# A helical minibinder against a Bacteroidota pyrophosphokinase

A tryptophan on a loop stands out in this binding site, among aspartates on the strands and arginines on other loops. The target is 2-amino-4-hydroxy-6-hydroxymethyldihydropteridine pyrophosphokinase from Bacteroidota, an enzyme of folate synthesis. All structures and binding outcomes here are computed predictions, not laboratory measurements.

Target sequence: MTRIYFLLGGNIGNREELLSEAVRKMTNQIGEFVHASSLYETEPWGFTHEQNFLNQVIAFDSNLSALEILNRTQAIEKELGRVRKTTQYCERTIDIDILFYGDELIENDRLSVPHPRIHERSFALFPLEELIPDFIHPVLKKSIKTLKKECTDELKVKKFN

Starting binder, 64 residues: SPELRFLSRKLYQLYRSILLTYADIEEAAGDEAEVAELRADLAELKRMYEAADARERQLKREKQ

The binder's first helix lies along the site, with Phe6 against the target's Trp45, and Tyr12 and Arg16 reaching the target's Asp97. Its second helix offers charged side chains to the target's Arg117, Glu120 and Arg121. Each candidate makes one change to the template, the best design so far, and is compared with it.

## The middle of the first helix

Ser17→Thr is predicted to be harmless but no improvement, so the template stays. Serine only grazes the target's Arg92, and threonine adds an equally faint touch on Cys90. The extra methyl group appears to find little to do.

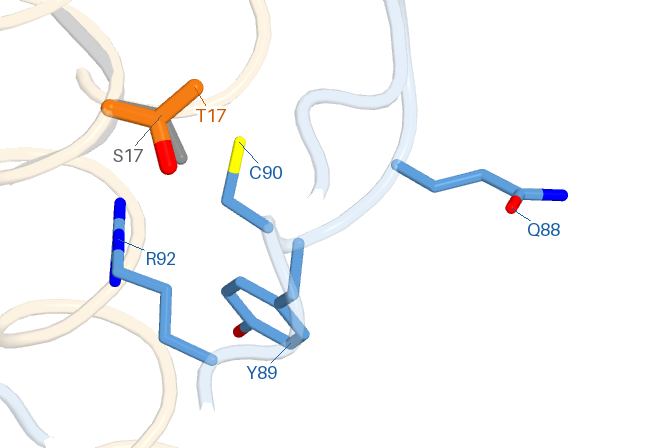
Ser17→Thr, with the old side chain in gray, the new one in orange, and the target's Gln88, Tyr89, Cys90 and Arg92 in blue. Each close-up shows one of several predicted models, with close polar atoms joined by dashes; a bond that most other predictions lack is treated as absent in the text.

With Arg16→Leu, predicted binding is far weaker. Arginine forms salt bridges with the target's Glu77, Asp95 and Asp97, despite the like charge of Arg92 nearby. The model cannot place the leucine candidate reliably, plausibly because a hydrocarbon side chain leaves this acidic cluster without its partner.

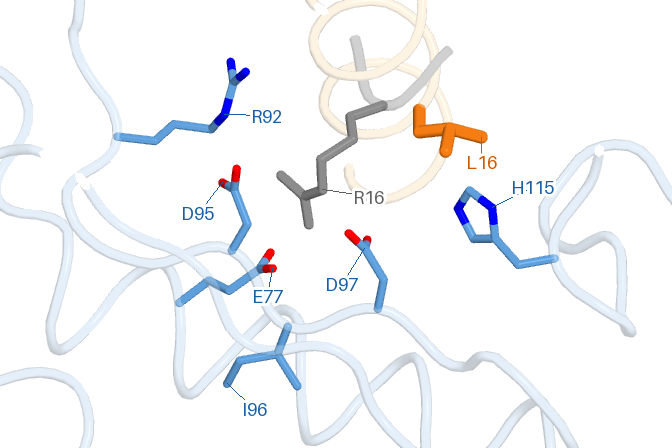
Arg16→Leu, overlaid on the earlier pose, with the target's Glu77, Arg92, Asp95 and Asp97.

Tyr15→Trp is predicted to be advantageous and enters the template. Tyrosine rests on the target's His115 and Pro116, whereas tryptophan packs on His115 alone, and the binder's Leu19 loosens from the target's Arg110. The broader ring may cover the histidine better, but the contacts do not establish why it helps.

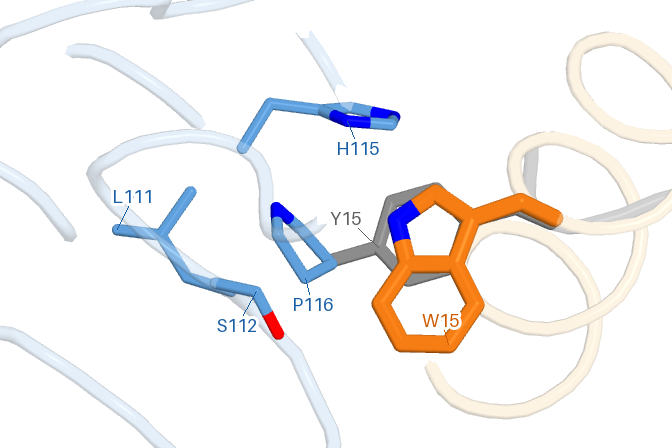
Tyr15→Trp beside the target's Leu111, Ser112, His115 and Pro116.

## The second helix and the flanks of the first

Asp41→Glu, on the second helix, makes the modelled interaction much weaker. A glancing contact with the target's Thr87 gives way to similar ones with Arg84 and Thr86, and the binder's Leu20 loses its packing on the target's Gln74. The charge is unchanged, and these small shifts do not explain so large an effect.

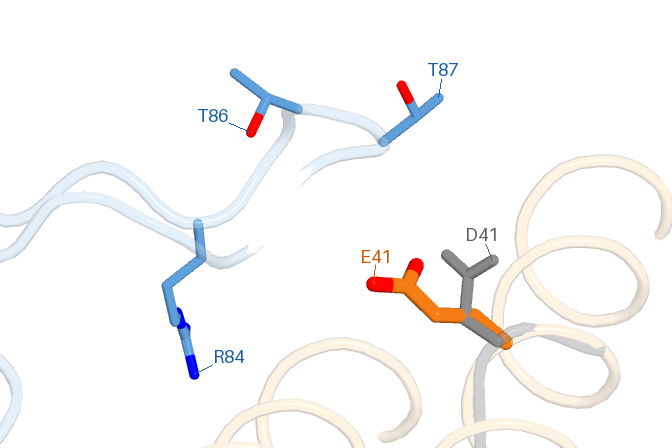
Asp41→Glu near the target's Arg84, Thr86 and Thr87.

The Leu20→Asn candidate is less likely to bind, by the model. From the first helix, leucine packs against the target's Gln74 and Arg92, which asparagine hardly reaches. Both have hydrocarbon stems below their polar tips, and these probably suit a nonpolar neighbour.

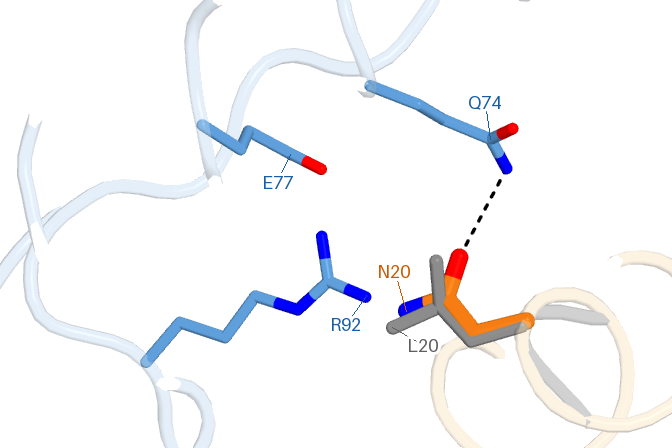
Leu20→Asn with the target's Gln74, Glu77 and Arg92.

Ser8→Ala, early in the first helix, is predicted to be harmful. Removing the hydroxyl removes a hydrogen bond to the target's Asp153, the likely cause, and leaves only light contact with Arg121, Phe123 and Asp153. The binder's Arg9 also stops packing on the target's Trp45.

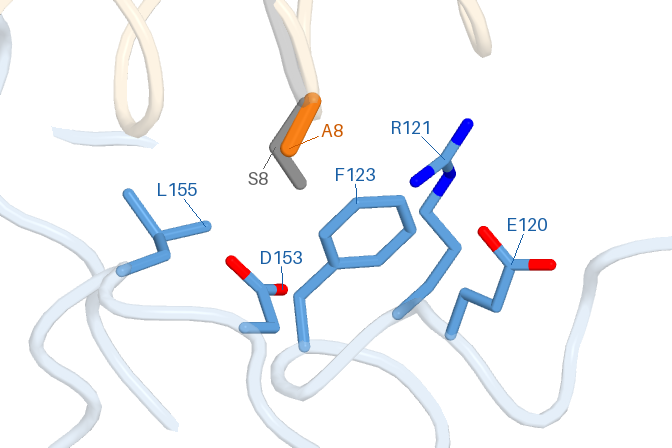
Ser8→Ala among the target's Arg121, Phe123, Asp153 and Leu155.

On the second helix, Asp53→Asn is predicted to be very damaging. A salt bridge to the target's Arg117 becomes a hydrogen bond, and the binder's Lys60 loses its bridge to the target's Glu120. A new bridge from the binder's Asp24 to the target's Arg84 does not compensate. Since asparagine is about the size of aspartate, the charge seems to matter.

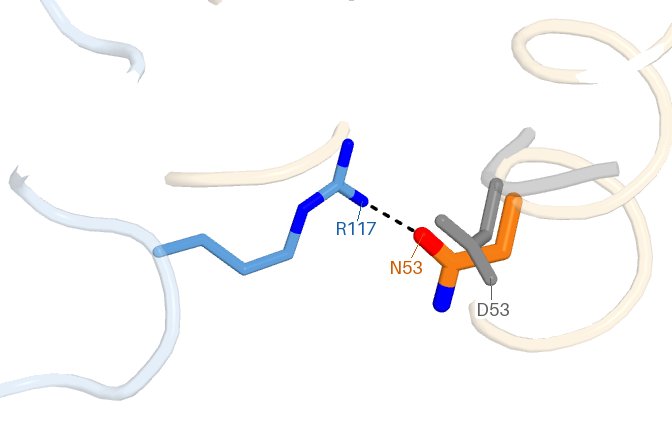
Asp53→Asn opposite the target's Arg117.

Leu19→Gly, on the first helix, is predicted to be tolerated, and the template keeps leucine. Leucine merely brushes the target's Asp109, Arg110 and Leu111, and glycine only Asp109, so there is apparently little to lose. The binder's Arg57 also comes close to the target's like-charged Arg117, with no evident net cost.

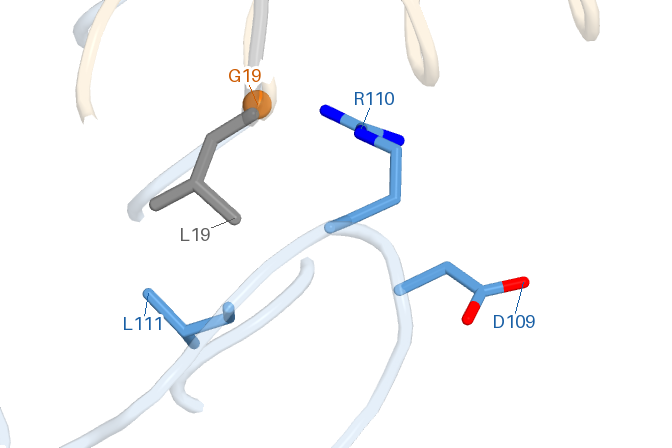
Leu19→Gly beside the target's Asp109, Arg110 and Leu111.

Ser8→Tyr leaves predicted binding far weaker. The ring packs on the target's Arg121 and Asp153, but serine's hydrogen bond is gone. The binder also loses Leu4's packing on the target's Glu154, Arg9's hydrogen bond to the target's Asn55 and Leu20's packing on the target's Arg92. Such scattered losses suggest that the bulky ring shifts the whole helix.

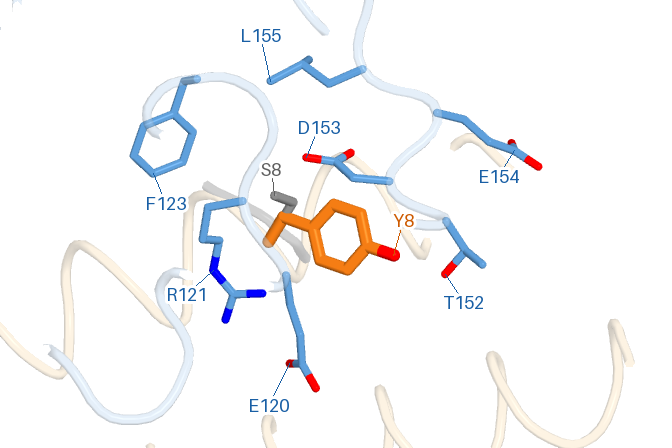
Ser8→Tyr with the target's Arg121, Phe123, Asp153 and Glu154.

## Along the face of the first helix

With Trp15→Leu, the design is much less likely to bind, by the model. Tryptophan lies against the target's His115, while the leucine candidate has no dependable placement. Hydrophobicity alone seems insufficient here, and a flat aromatic surface may be needed.

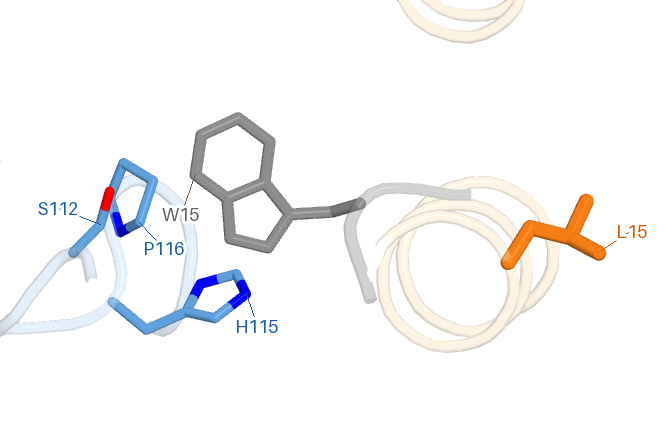
Trp15→Leu, overlaid on the earlier pose, with the target's Ser112, His115 and Pro116.

Gln13→His is predicted to be damaging. Glutamine only skims the target's Phe53 and Asp95, whereas histidine packs on Trp45, Phe53 and Arg92. The binder's Arg5 gains a salt bridge to the target's Glu43, but its Leu20 stops packing on the target's Arg92. The added contacts do not add up to a better design, and the reason is unclear.

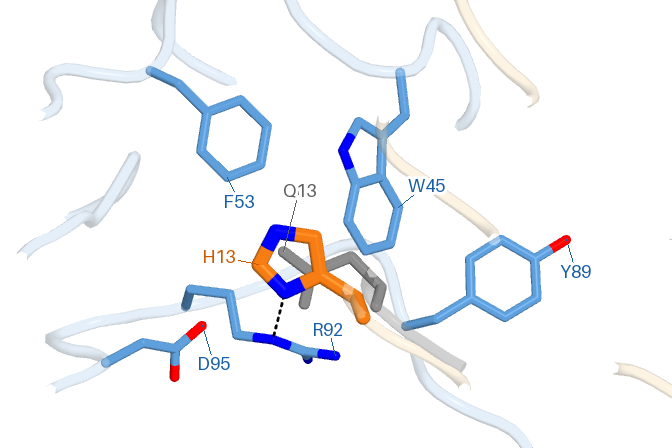
Gln13→His among the target's Trp45, Phe53, Arg92 and Asp95.

After Arg16→Ala, the modelled interaction gets far weaker, and the binder's position becomes uncertain. Alanine has neither the reach nor the charge to pair with the target's Glu77, Asp95 and Asp97. A small neutral residue thus fares poorly just as leucine does, which points to the missing guanidinium group.

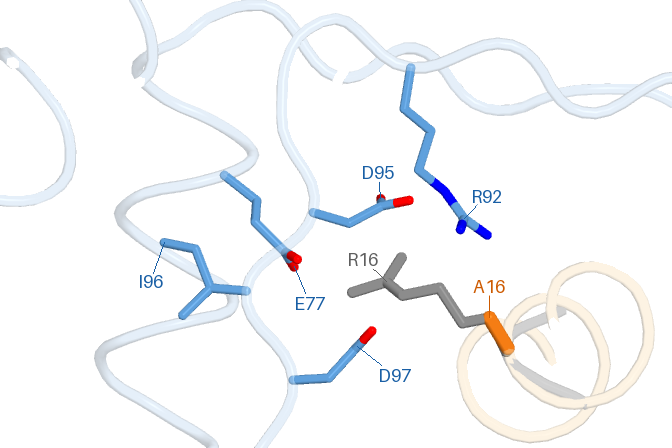
Arg16→Ala with the target's Glu77, Asp95, Ile96 and Asp97.

Glu26→Arg, late in the helix, is predicted to be very harmful. Glutamate lies against the target's Arg110 and forms a salt bridge with it. No trustworthy complex emerges for this candidate, presumably because reversing the charge turns attraction into repulsion.

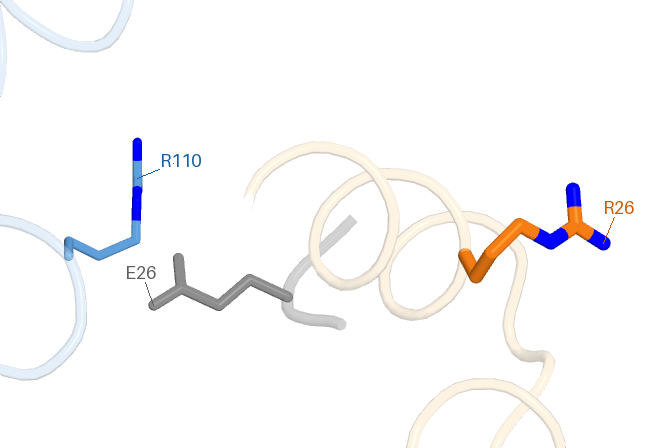
Glu26→Arg, overlaid on the earlier pose, beside the target's Arg110.

With Lys10→Tyr, predicted binding is stronger, and this candidate becomes the template. Lysine has no consistent partner, while tyrosine packs on the target's Trp45 and Tyr89. Joining these rings may steady the helix, since the binder also gains Ser8 packing on the target's Leu155, a Ser17 hydrogen bond to the target's Arg92 and an Asp24 salt bridge to the target's Arg84.

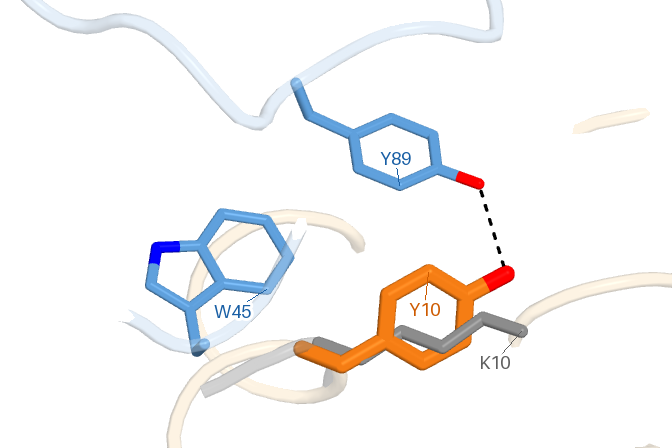
Lys10→Tyr with the target's Trp45 and Tyr89.

Trp15→Ile is predicted to be severely damaging. In this template, tryptophan spreads across the target's Ser112, His115 and Pro116, and with isoleucine the model settles on no clear arrangement. As with leucine, a branched aliphatic group seems unable to replace the ring.

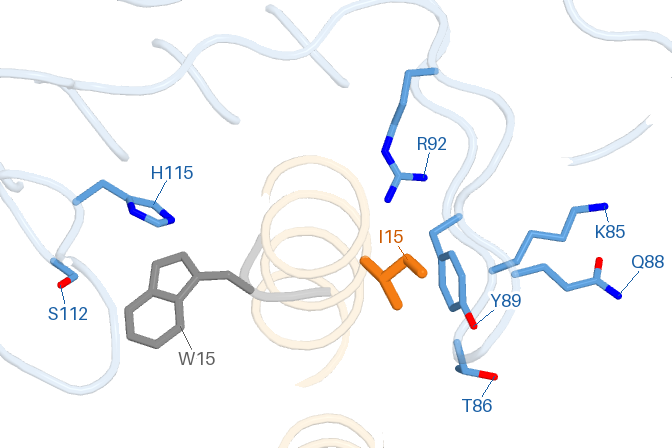
Trp15→Ile, overlaid on the earlier pose, with target residues including Tyr89, Arg92, Ser112 and His115.

## The target's loops

Asp41→Gln makes the design far less likely to bind, by the model. Aspartate now packs on the target's Thr86, and the glutamine candidate cannot be placed with confidence. Glutamine and glutamate are both a carbon longer than aspartate, so length may be the shared problem, though the structural evidence is thin.

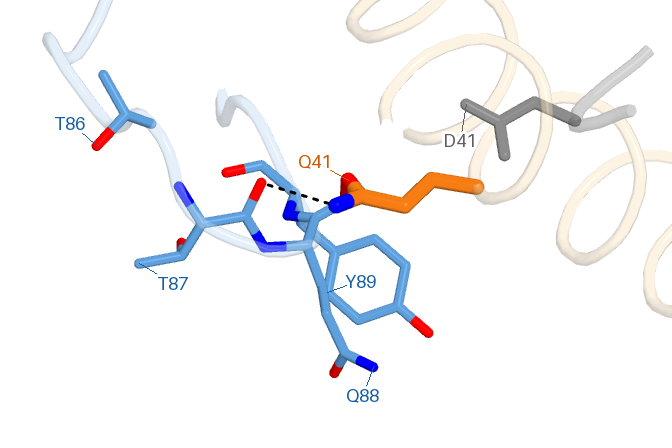
Asp41→Gln near the target's Thr86, Thr87, Gln88 and Tyr89.

Asp53→Glu greatly weakens the modelled interaction. Aspartate bridges to the target's Arg117, and although glutamate keeps the charge, it yields no reliable pose. Together with the asparagine result, this suggests that the position needs both a negative charge and a short reach.

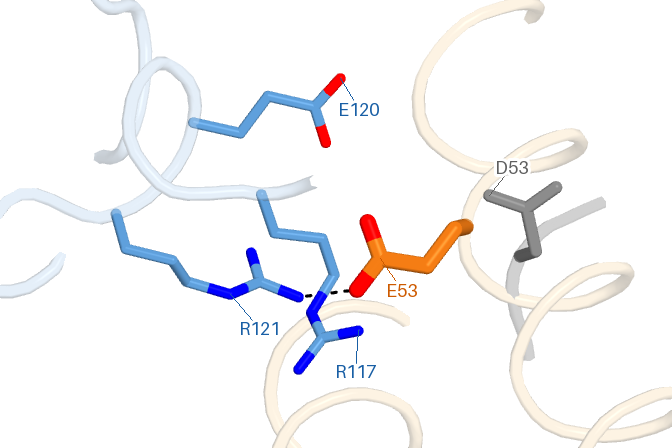
Asp53→Glu with the target's Arg117, Glu120 and Arg121.

Leu19→Lys is predicted to be helpful and is carried into the template. Where leucine makes only passing contact, lysine forms a salt bridge with the target's Glu107 and hydrogen bonds to Ser112 and the backbone of Asn108 and Asp109. It also packs along the target's Arg110 and Leu111. A long stem with a charged tip appears to fit this polar turn in a way that leucine and glycine cannot.

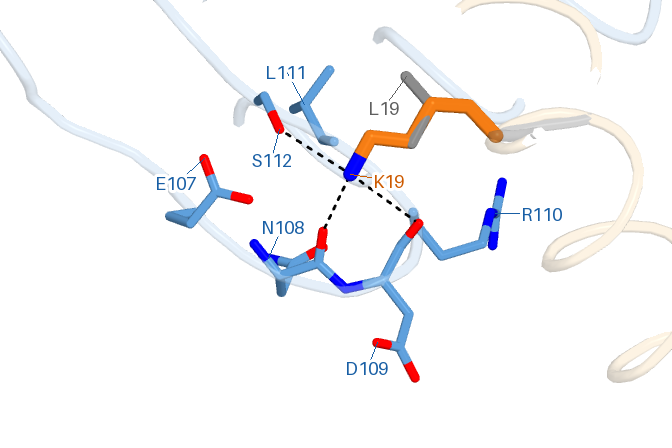
Leu19→Lys beside the target's segment from Glu107 to Ser112.

Gln13→Ser leaves predicted binding about the same, so glutamine stays. In this template it packs on the target's Trp45 and hydrogen bonds to Arg92. Serine keeps only the packing, and the binder's Leu20 stops resting on the target's Arg82. Neither loss appears to matter much.

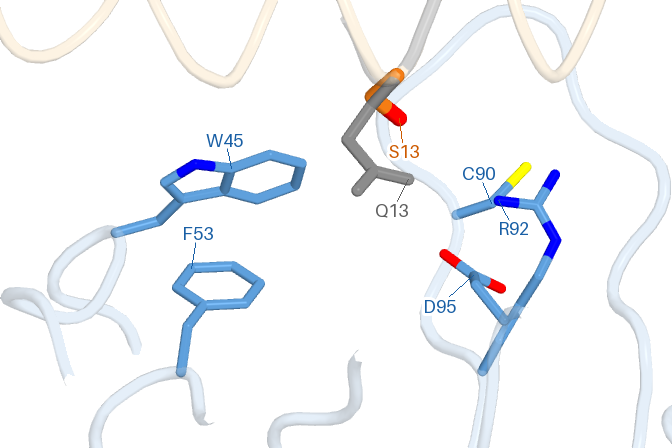
Gln13→Ser with the target's Trp45, Phe53, Arg92 and Asp95.

## The interface as a whole

The best design carries Lys10→Tyr, Tyr15→Trp and Leu19→Lys. Its predicted binding is far stronger than that of the starting binder, and the model is confident of its interface.

Final sequence: SPELRFLSRYLYQLWRSIKLTYADIEEAAGDEAEVAELRADLAELKRMYEAADARERQLKREKQ

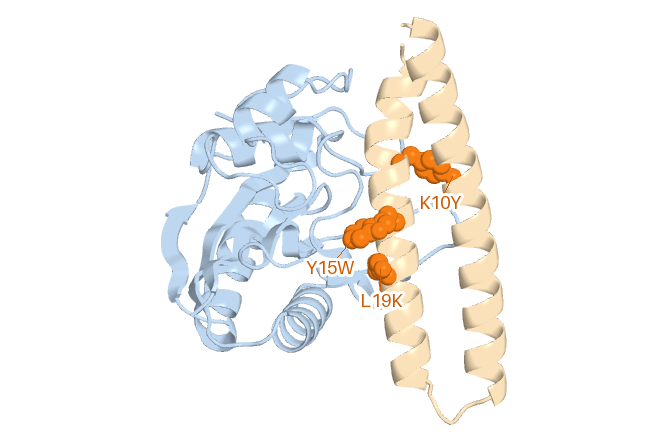
The final complex, with the target in pale blue, the binder in pale orange and the side chains that differ from the start as orange spheres.

The predictions favor a binder whose charges complement the site: Arg16 in the target's cluster of Glu77, Asp95 and Asp97, Lys19 at the turn beside Glu107, Glu26 against Arg110, and Asp53 against Arg117. They also favor aromatic rings, with the binder's Trp15 on the target's His115 and its Tyr10 on the target's Trp45. Around these, the binder does best with a small hydrogen-bonding serine at position 8, a nonpolar leucine at 20 and, for unclear reasons, aspartate at 41. Its Arg9 and Tyr12 make extensive contacts but remain untested.

There is some latitude at binder position 17, which accepts threonine, and at 13, which accepts serine but not histidine. The predictions argue against removing the charge at 16 or 53, reversing it at 26, putting an aliphatic residue at 15 or adding a large ring at 8. Even the conservative step from aspartate to glutamate is predicted to be very damaging at both 41 and 53.